The target is WhiG, an RNA polymerase sigma factor from Actinomycetota. Its site is a largely helical surface of mixed nonpolar and charged side chains, bordered by a proline-rich loop near the N terminus and an acidic stretch near the C terminus.

Target sequence: MTPPPPPPAGQRSGLVDAATELAEQWNRWNRRRASPARDHLIVHYSPLVKFVAGRVGSGLPRSVDPADLVGYGVFGLIDAIEKFDPSHGVKFETYAAPRIRGAIYDGLRELDWVPRTVRNRGRRIEEALTELERVLGRSPSEEELASHLEISIDELATWLSEVAATTVGTLDRAISMGSEPEADELDGSHAPVVAVEAEELRSIIRQVTRELPERERLVLSLYYDENLTLADIADILNVTESRVSQLHAQSVLRLRSRMRAAGHL

The starting design is a 76-residue minibinder with two helices and a loop-like tail: MRRLTDEEWEERFARWYEDHAEFKERIFARIDALEASGDEDDEAARAERRRILRELIEFLQRAPPAPRRRYLRDER

Predicted structure:
């Protein structure tokens, strides 16, 4: 994730004062959990929510109201403020962005906005990937996948475009786990087992990413590592936004297929 | 589409960031006033915090999207 940079040099005198205020609010929050300090932090970082919601919204159907994304994202920001540990040496924006994205996707899933036919098509694609990878010993091409599903290439492209929104969020959770597991997420009597499973999951994600076709790998890198929108990625790759969305969806479905085969789903 | 120079992007982002500044100053003043009252458990104080959060969400919902990094859509 690439958080917004600080404002340009011509505005730095006001920013130095704001940076001092911000550090004081973090100190008050960390030392005393003072509600006014948390409120200040929420307001200060709120533009990050708008930034993240805009990126997520660019990959969703027009029927999804962008205003709903902001509301979900603000609650993700609040959770990030309450859990952030500055001793890990990362900037708050870097820590918070994947959590804001995850909260947006969690909210979208709770609304059950995905039609049943779209959900069934996603399942059929994933099942076909699982079977074809078993039979072929490699990832199938789009032509092989379409043939297995008994649909045309154009129909497969339509299915992937429809399914794209149902696949978002899976990689965000994995990326947020890529440093250290959150203590709250390792709660319970089976903490050592959960830690081993989390490391195995991260290894599978790294392996699958390396094995993705180059365009899919590039799309994931540009989206998750460089924090570009799907529209930006489309311009870089000289393809449509719809095609980038299809590549993203296919990548996530390949990941889920490999995770299922390894016993993690 | 062509790449923005660093200066072009910085100028656009600075303007976007400043559009939030006046709103944020008003909200900060309300938070400071609430803190000065000293009664965080008061129902009126809790109601005011809920109003502040609601107003923040509504402002963000209406604000324009952040400028895209490094790219500008060409005019036709």
């Amino acid at each position: 994730m690439t958080p917004p940079p600080p404002p340009p040099a011509g505005q730095r005198s006001g920013l130095v004062d704001a940076a001092t205020e911000l550090a004081e609010q973090w100190n008050r929050w960390n030392r005393r959990r003072a509600s006014p300090a948390r409120d200040h932090l929420i307001v200060h970082y709120s533009p990050l929510v708008k930034f993240v919601a805009g990126r997520v919204g660019s990959g969703l159907p027009r029927s999804v109201d962008p205003a709903d994304l902001v509301g979900y994202g603000v609650f993700g920001l609040i959770d990030a403020i309450e859990k952030f540990d500055p001793s890990h040496g990362v900037k708050f924006e870097t820590y918070a962005a994947p959590r804001i994205r995850g909260a947006i996707y969690d909210g979208l899933r709770e609304l059950d906005w995905v039609p049943r036919t779209v959900r069934n098509r996603g399942r059929r694609i994933e099942e076909a990937l699982t079977e074809l990878e078993r039979v072929l010993g490699r990832s199938p091409s789009e032509e092989e996948l379409a043939s297995h599903l008994e649909i045309s290439i154009d129909e497969l492209a339509t299915w992937l475009s429809e399914v794209a929104a149902t696949t978002v969020g899976t990689l965000d959770r994995a990326i947020s786990m890529g440093s250290e597991p959150e203590a709250d997420e390792l709660d319970g009597s089976h903490a050592p087992v959960v830690a081993v499973e989390a490391e195995e999951l991260r290894s599978i994600i790294r392996q699958v990413t390396r094995e993705l076709p180059e365009r899919e790998r590039l799309v994931l890198s540009l989206y998750y590592d460089e924090n570009l929108t799907l529209a930006d990625i489309a311009d870089i790759l000289n393809v449509t936004e719809s095609r980038v969305s299809q590549l993203h969806a296919q990548s996530v479905l390949r990941l889920r297929s490999r995770m299922r085969a390894a016993g993690h789903l | 589409m062509r790449r923005l120079t660093d200066e072009e992007w910085e100028e656009r982002f600075a303007r976007w960031y400043e559009d939030h500044a006046e709103f944020k100053e008003r909200i900060f003043a309300r938070i400071d006033a609430l803190e000065a009252s000293g009664d965080e458990d008061d129902e009126a104080a809790r109601a005011e915090r809920r109003r502040i959060l609601r107003e923040l969400i509504e402002f963000l919902q209406r604000a324009p999207p952040a400028p895209r990094r490094r790219y500008l859509r060409d005019e036709r």

All structures and changes in binding described here come from prediction, not experiment. Each design mutates the working design, the best binder up to that point.

The first design carries Lys24Glu, in the first helix, and predicted binding is essentially unchanged. Both side chains rest against the target's Val43, a contact that seems indifferent to charge. Elsewhere, binder Tyr17 gains target Arg12 while binder Trp9 loses target Pro5. The starting design is retained.

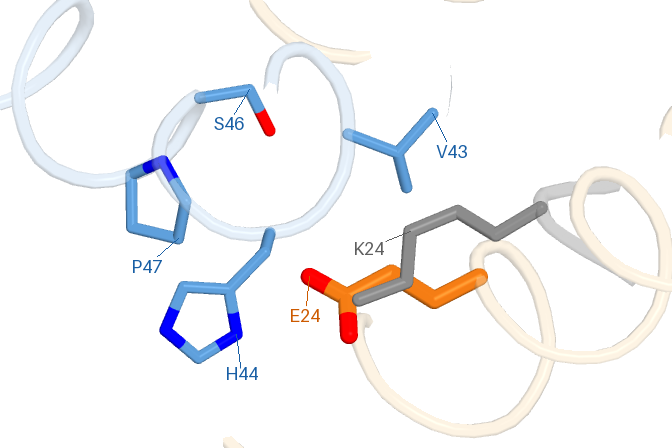
Lys24Glu near target Val43, His44, Ser46 and Pro47, with the old side chain gray, the new one orange and target residues blue. These views use one predicted model apiece and draw its polar contacts as dashes; a bond that most other predictions lack is treated as absent in the text.

Phe13Leu and Ile31His, made together in the same helix, have little predicted effect. Position 13 only grazes the target in either form. Histidine at 31 keeps the isoleucine's contacts with target Pro36 and Asp39 but not His40, which also loses its hydrogen bond to binder Asp32. Gains elsewhere may offset this, and neither mutation is kept.

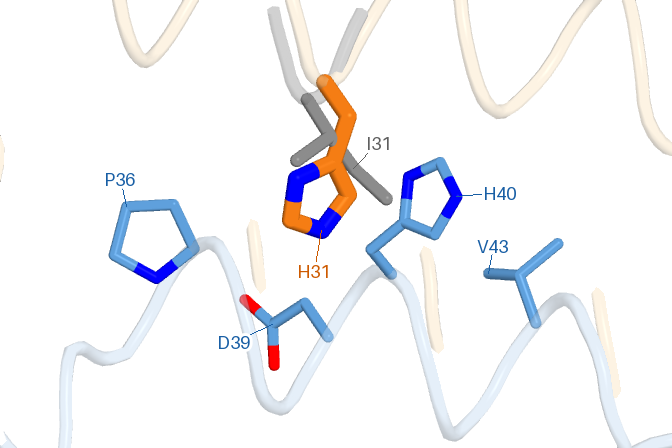
Ile31His beside target Pro36, Asp39, His40 and Val43.

Phe28Asn is predicted to strengthen binding. The phenylalanine in the first helix lies against target His40 and Val43; the asparagine gives up Val43 but stays against His40 and forms a hydrogen bond with it. A small amide plausibly suits the polar imidazole better, although the pose also shifts, bringing binder Leu53 onto target Phe75. This becomes the working design.

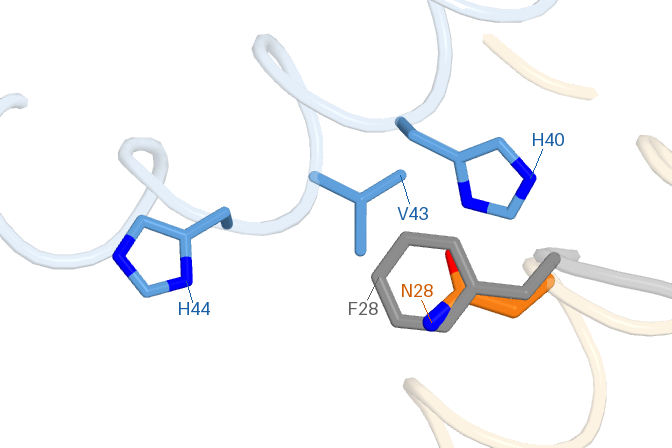
Phe28Asn with target His40, Val43 and His44.

With Leu60Asn, in the second helix, the predicted effect is strongly negative. The leucine fits against target Ser46 and Val70, and its backbone forms a hydrogen bond with target Lys50. The mutant cannot be placed reliably on the target, perhaps because an amide is costly to bury where a hydrocarbon sat.

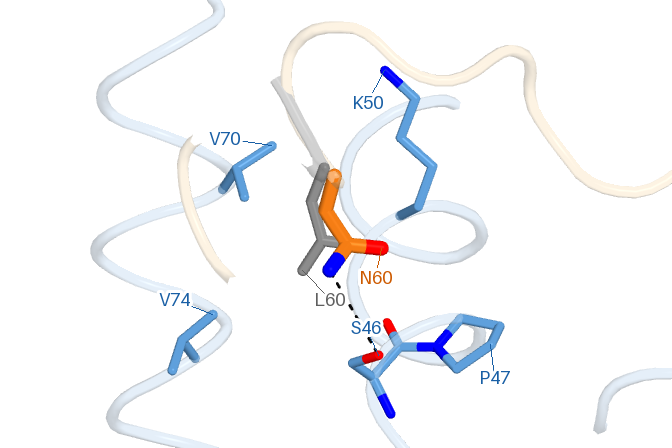
Leu60Asn among target Ser46, Pro47, Lys50, Val70 and Val74.

Arg73Pro leaves predicted binding about where it was. Neither residue at this tail position makes lasting contact with the target, which probably explains the tolerance. The arginine stays.

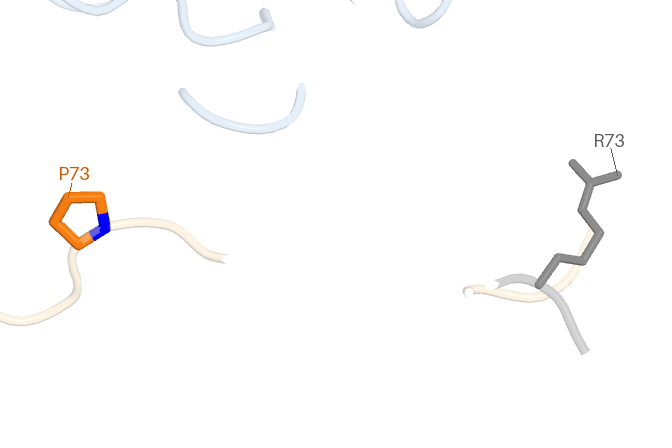
Arg73Pro, with the old binder overlaid on the new pose and no target residue near enough to draw.

The design combining Glu10Leu and Ala63Asn comes out far behind in the prediction. Beforehand, Glu10 in the first helix has no persistent partner, while Ala63, just past the second helix, forms a backbone hydrogen bond with target Lys50. The mutant yields no dependable model of the complex, and the blame cannot be divided between the two mutations.

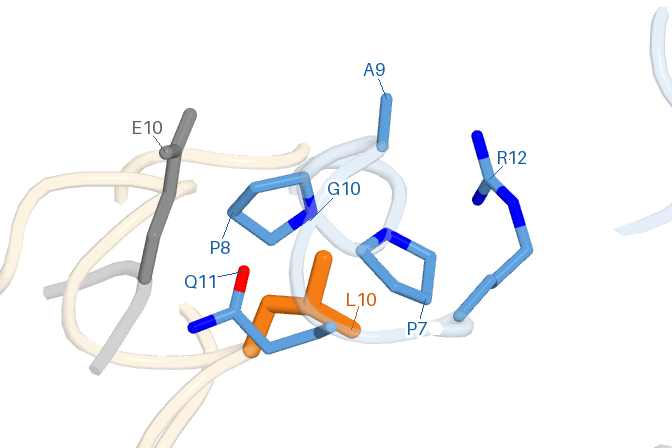
Glu10Leu, overlaid on the earlier pose, near target Pro7, Pro8, Gln11 and Arg12.

Asp32Lys is predicted to weaken binding. The aspartate, one helical turn from binder Asn28, forms a hydrogen bond with target His40, whereas the lysine only brushes the ring. The likely cost is the loss of a short hydrogen-bond acceptor, and a new contact between binder Arg49 and target Ser35 does not compensate.

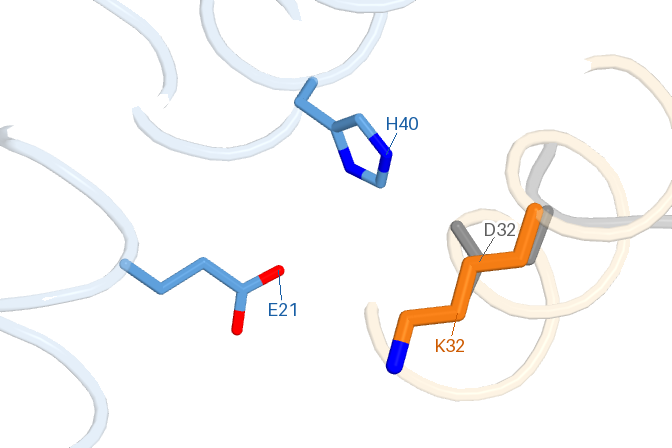
Asp32Lys with target Glu21 and His40.

Predicted binding is greatly reduced by Ile31Arg. The isoleucine nestles against target Pro36, Asp39 and His40; with arginine, the binder's placement becomes uncertain despite the nearby acid. Since histidine was tolerated here alongside Phe13Leu, the trouble may be arginine's length and full charge more than polarity itself.

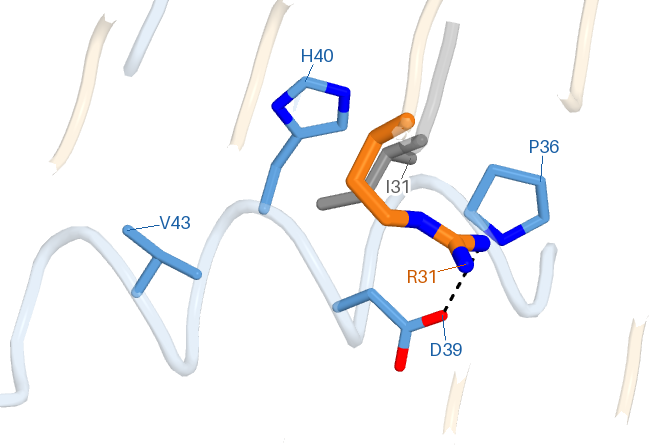
Ile31Arg beside target Pro36, Asp39, His40 and Val43.

Lys24Glu is now made on the working design containing Asn28, and it comes out ahead in the prediction. The contact with target Val43 persists and the pose shifts, but no new contact accounts for the gain. A mutation that is neutral in one background can evidently help in another, and Glu24 is carried forward.

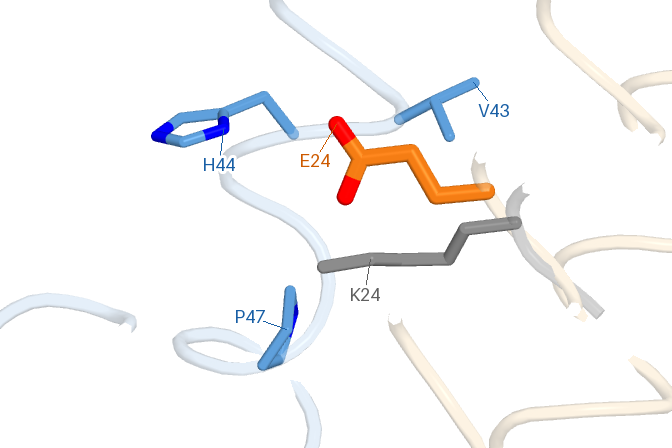
Lys24Glu in the Asn28 background, with target Val43, His44 and Pro47.

For Glu40Pro together with Pro65Ala, the predicted effect is positive. In the loop between the binder's helices, Glu40 had a hydrogen bond with target Ser35; the proline instead leans on target Pro36, and binder Asp41 takes over the bond. In the tail, Pro65 had no stable partner and the alanine just reaches target Lys50. Binder Tyr17 also trades target Pro8 for Pro6 and a hydrogen bond to the Pro5 backbone. Neither mutation can be credited alone, and both join the working design.

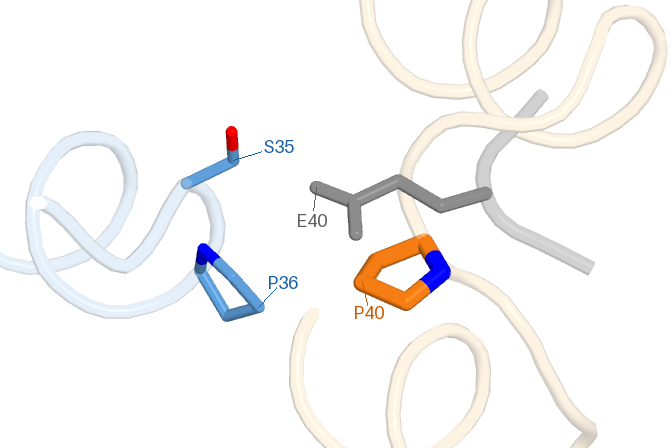
Glu40Pro next to target Ser35 and Pro36.

Arg68Pro is predicted to weaken binding greatly. This tail arginine sits near target Arg55, so removing it might be expected to relieve repulsion. Yet the proline makes no sustained contact, and far away binder Phe13 loses target Phe51 while binder Tyr17 loses target Pro6 and its bond to Pro5. Local contacts do not explain the result.

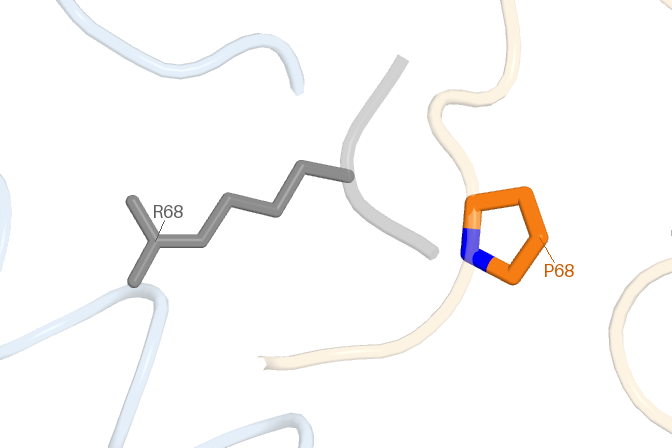
Arg68Pro, with the old binder superimposed on the new pose and no target residue within drawing range.

Ala63Ile falls far behind in the prediction. The alanine's backbone hydrogen bond with target Lys50 disappears, the isoleucine finds no regular partner, and the pose shifts, detaching binder Met1 and Arg3 from target Ile236 and Glu226. A larger side chain may keep this backbone from approaching the lysine, which would also fit the earlier design containing Ala63Asn.

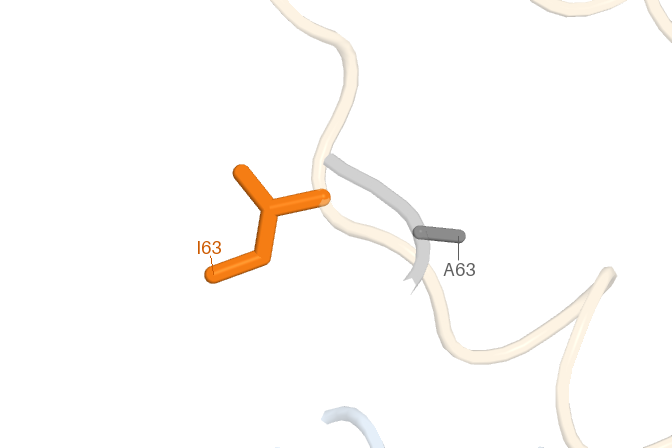
Ala63Ile, with the old binder laid over the new pose and no target residue close enough to show.

With Glu24Arg and Arg68Met, predicted binding is sharply reduced. In the current working design Glu24 forms a salt bridge with target Arg12; arginine keeps the contact with target Val43 but cannot make that bridge. Methionine at 68 removes the like-charge pairing with target Arg55 without gaining a partner, and the pose shifts. The charge reversal is a plausible cause, but the two effects are not separated.

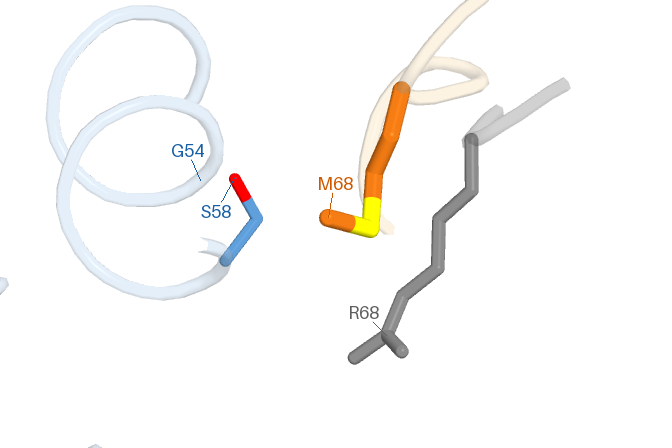
Arg68Met near target Gly54 and Ser58, with the old binder overlaid on the new pose.

Glu24Asp has a large negative predicted effect. Aspartate keeps the charge and still meets target Val43, but the salt bridge with target Arg12 is gone, as are contacts made by binder Met1, Arg3 and Glu10. Being one methylene shorter, it probably cannot reach the arginine, so length appears to matter along with charge.

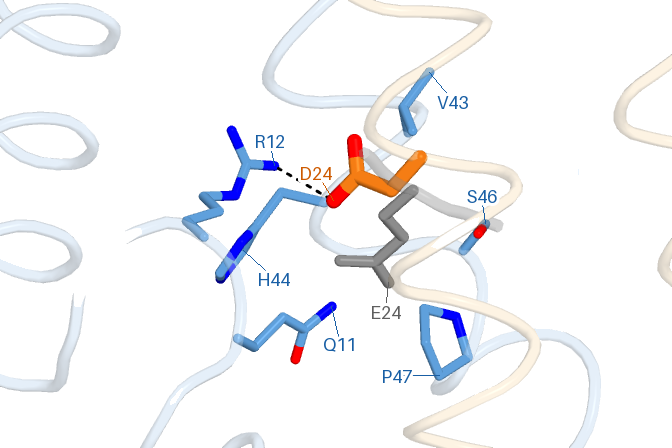
Glu24Asp with target Gln11, Arg12, Val43, His44, Ser46 and Pro47.

Ala14Ser, in the first helix, reduces predicted binding. The alanine's methyl group sits against target Pro8, whereas serine only skims Pro8 and Gln11. Binder Glu10 and Phe13 also lose target Pro5 and Pro4, suggesting that a hydroxyl fits this nonpolar proline run less well.

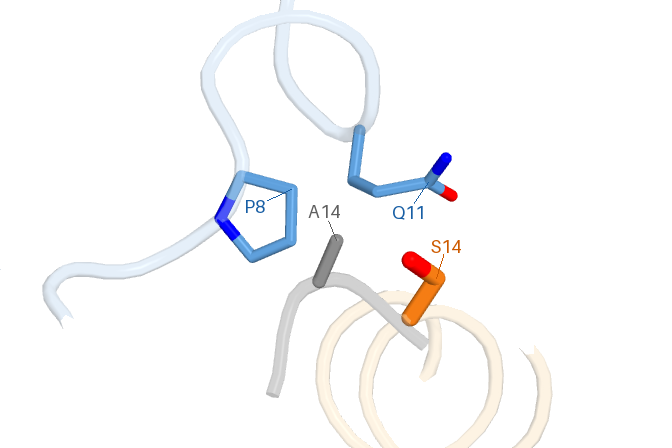
Ala14Ser beside target Pro8 and Gln11.

Tyr17Leu also comes out behind in the prediction. The tyrosine forms a hydrogen bond with the backbone of target Pro5 and lies against target Pro6, Pro7, Gln11 and Pro47; leucine retains only Pro47. Aromatic rings stack well on prolines, and new hydrogen bonds from binder His20 and Glu24 in the shifted pose apparently cannot replace that fit.

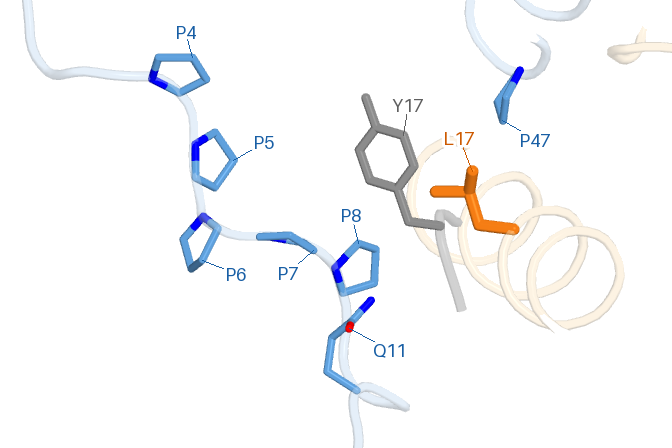
Tyr17Leu with target Pro4 through Pro8, Gln11 and Pro47.

Ile57Glu is predicted to weaken binding severely. The isoleucine in the second helix presses against target Val74, while glutamate makes only glancing contact with target Val70, Gly71 and Val74, and the pose shifts. This nonpolar patch offers a carboxylate no countercharge, which probably makes burial expensive.

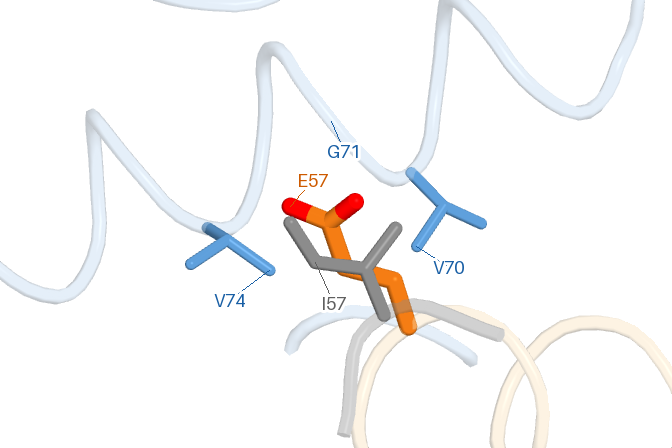
Ile57Glu facing target Val70, Gly71 and Val74.

The best design overall carries Lys24Glu, Phe28Asn, Glu40Pro and Pro65Ala. Its interface is modelled with confidence, and its predicted binding is far better than that of the starting design.

Final sequence: MRRLTDEEWEERFARWYEDHAEFEERINARIDALEASGDPDDEAARAERRRILRELIEFLQRAPAAPRRRYLRDER

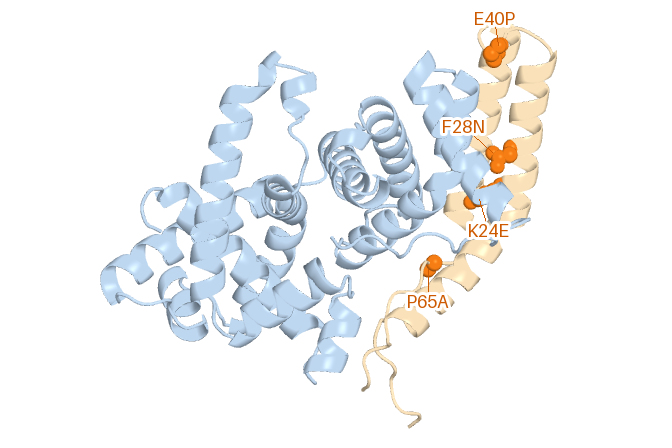
The final complex, with the target pale blue, the binder pale orange and the side chains that differ from the start as orange spheres.

Against this target, the predictions favor a nonpolar second helix paired with specific polar contacts from the first. Binder Ile57 and Leu60 should stay hydrophobic over target Val74 and Val70. Target His40 is best served by short hydrogen-bonding side chains, Asn28 and Asp32, with a compact residue such as Ile31 beside them. Position 24 favors glutamate, long enough to reach target Arg12, and the target's proline run favors a small nonpolar Ala14 and an aromatic Tyr17. Pro40 and Ala65 are supported only as a pair.

The predictions argue against polar or charged residues at binder positions 57 and 60, arginine at 31, lysine at 32, aspartate at 24, and bulk at 63, where the backbone meets target Lys50. They also favor keeping Arg68, although its contacts do not reveal why.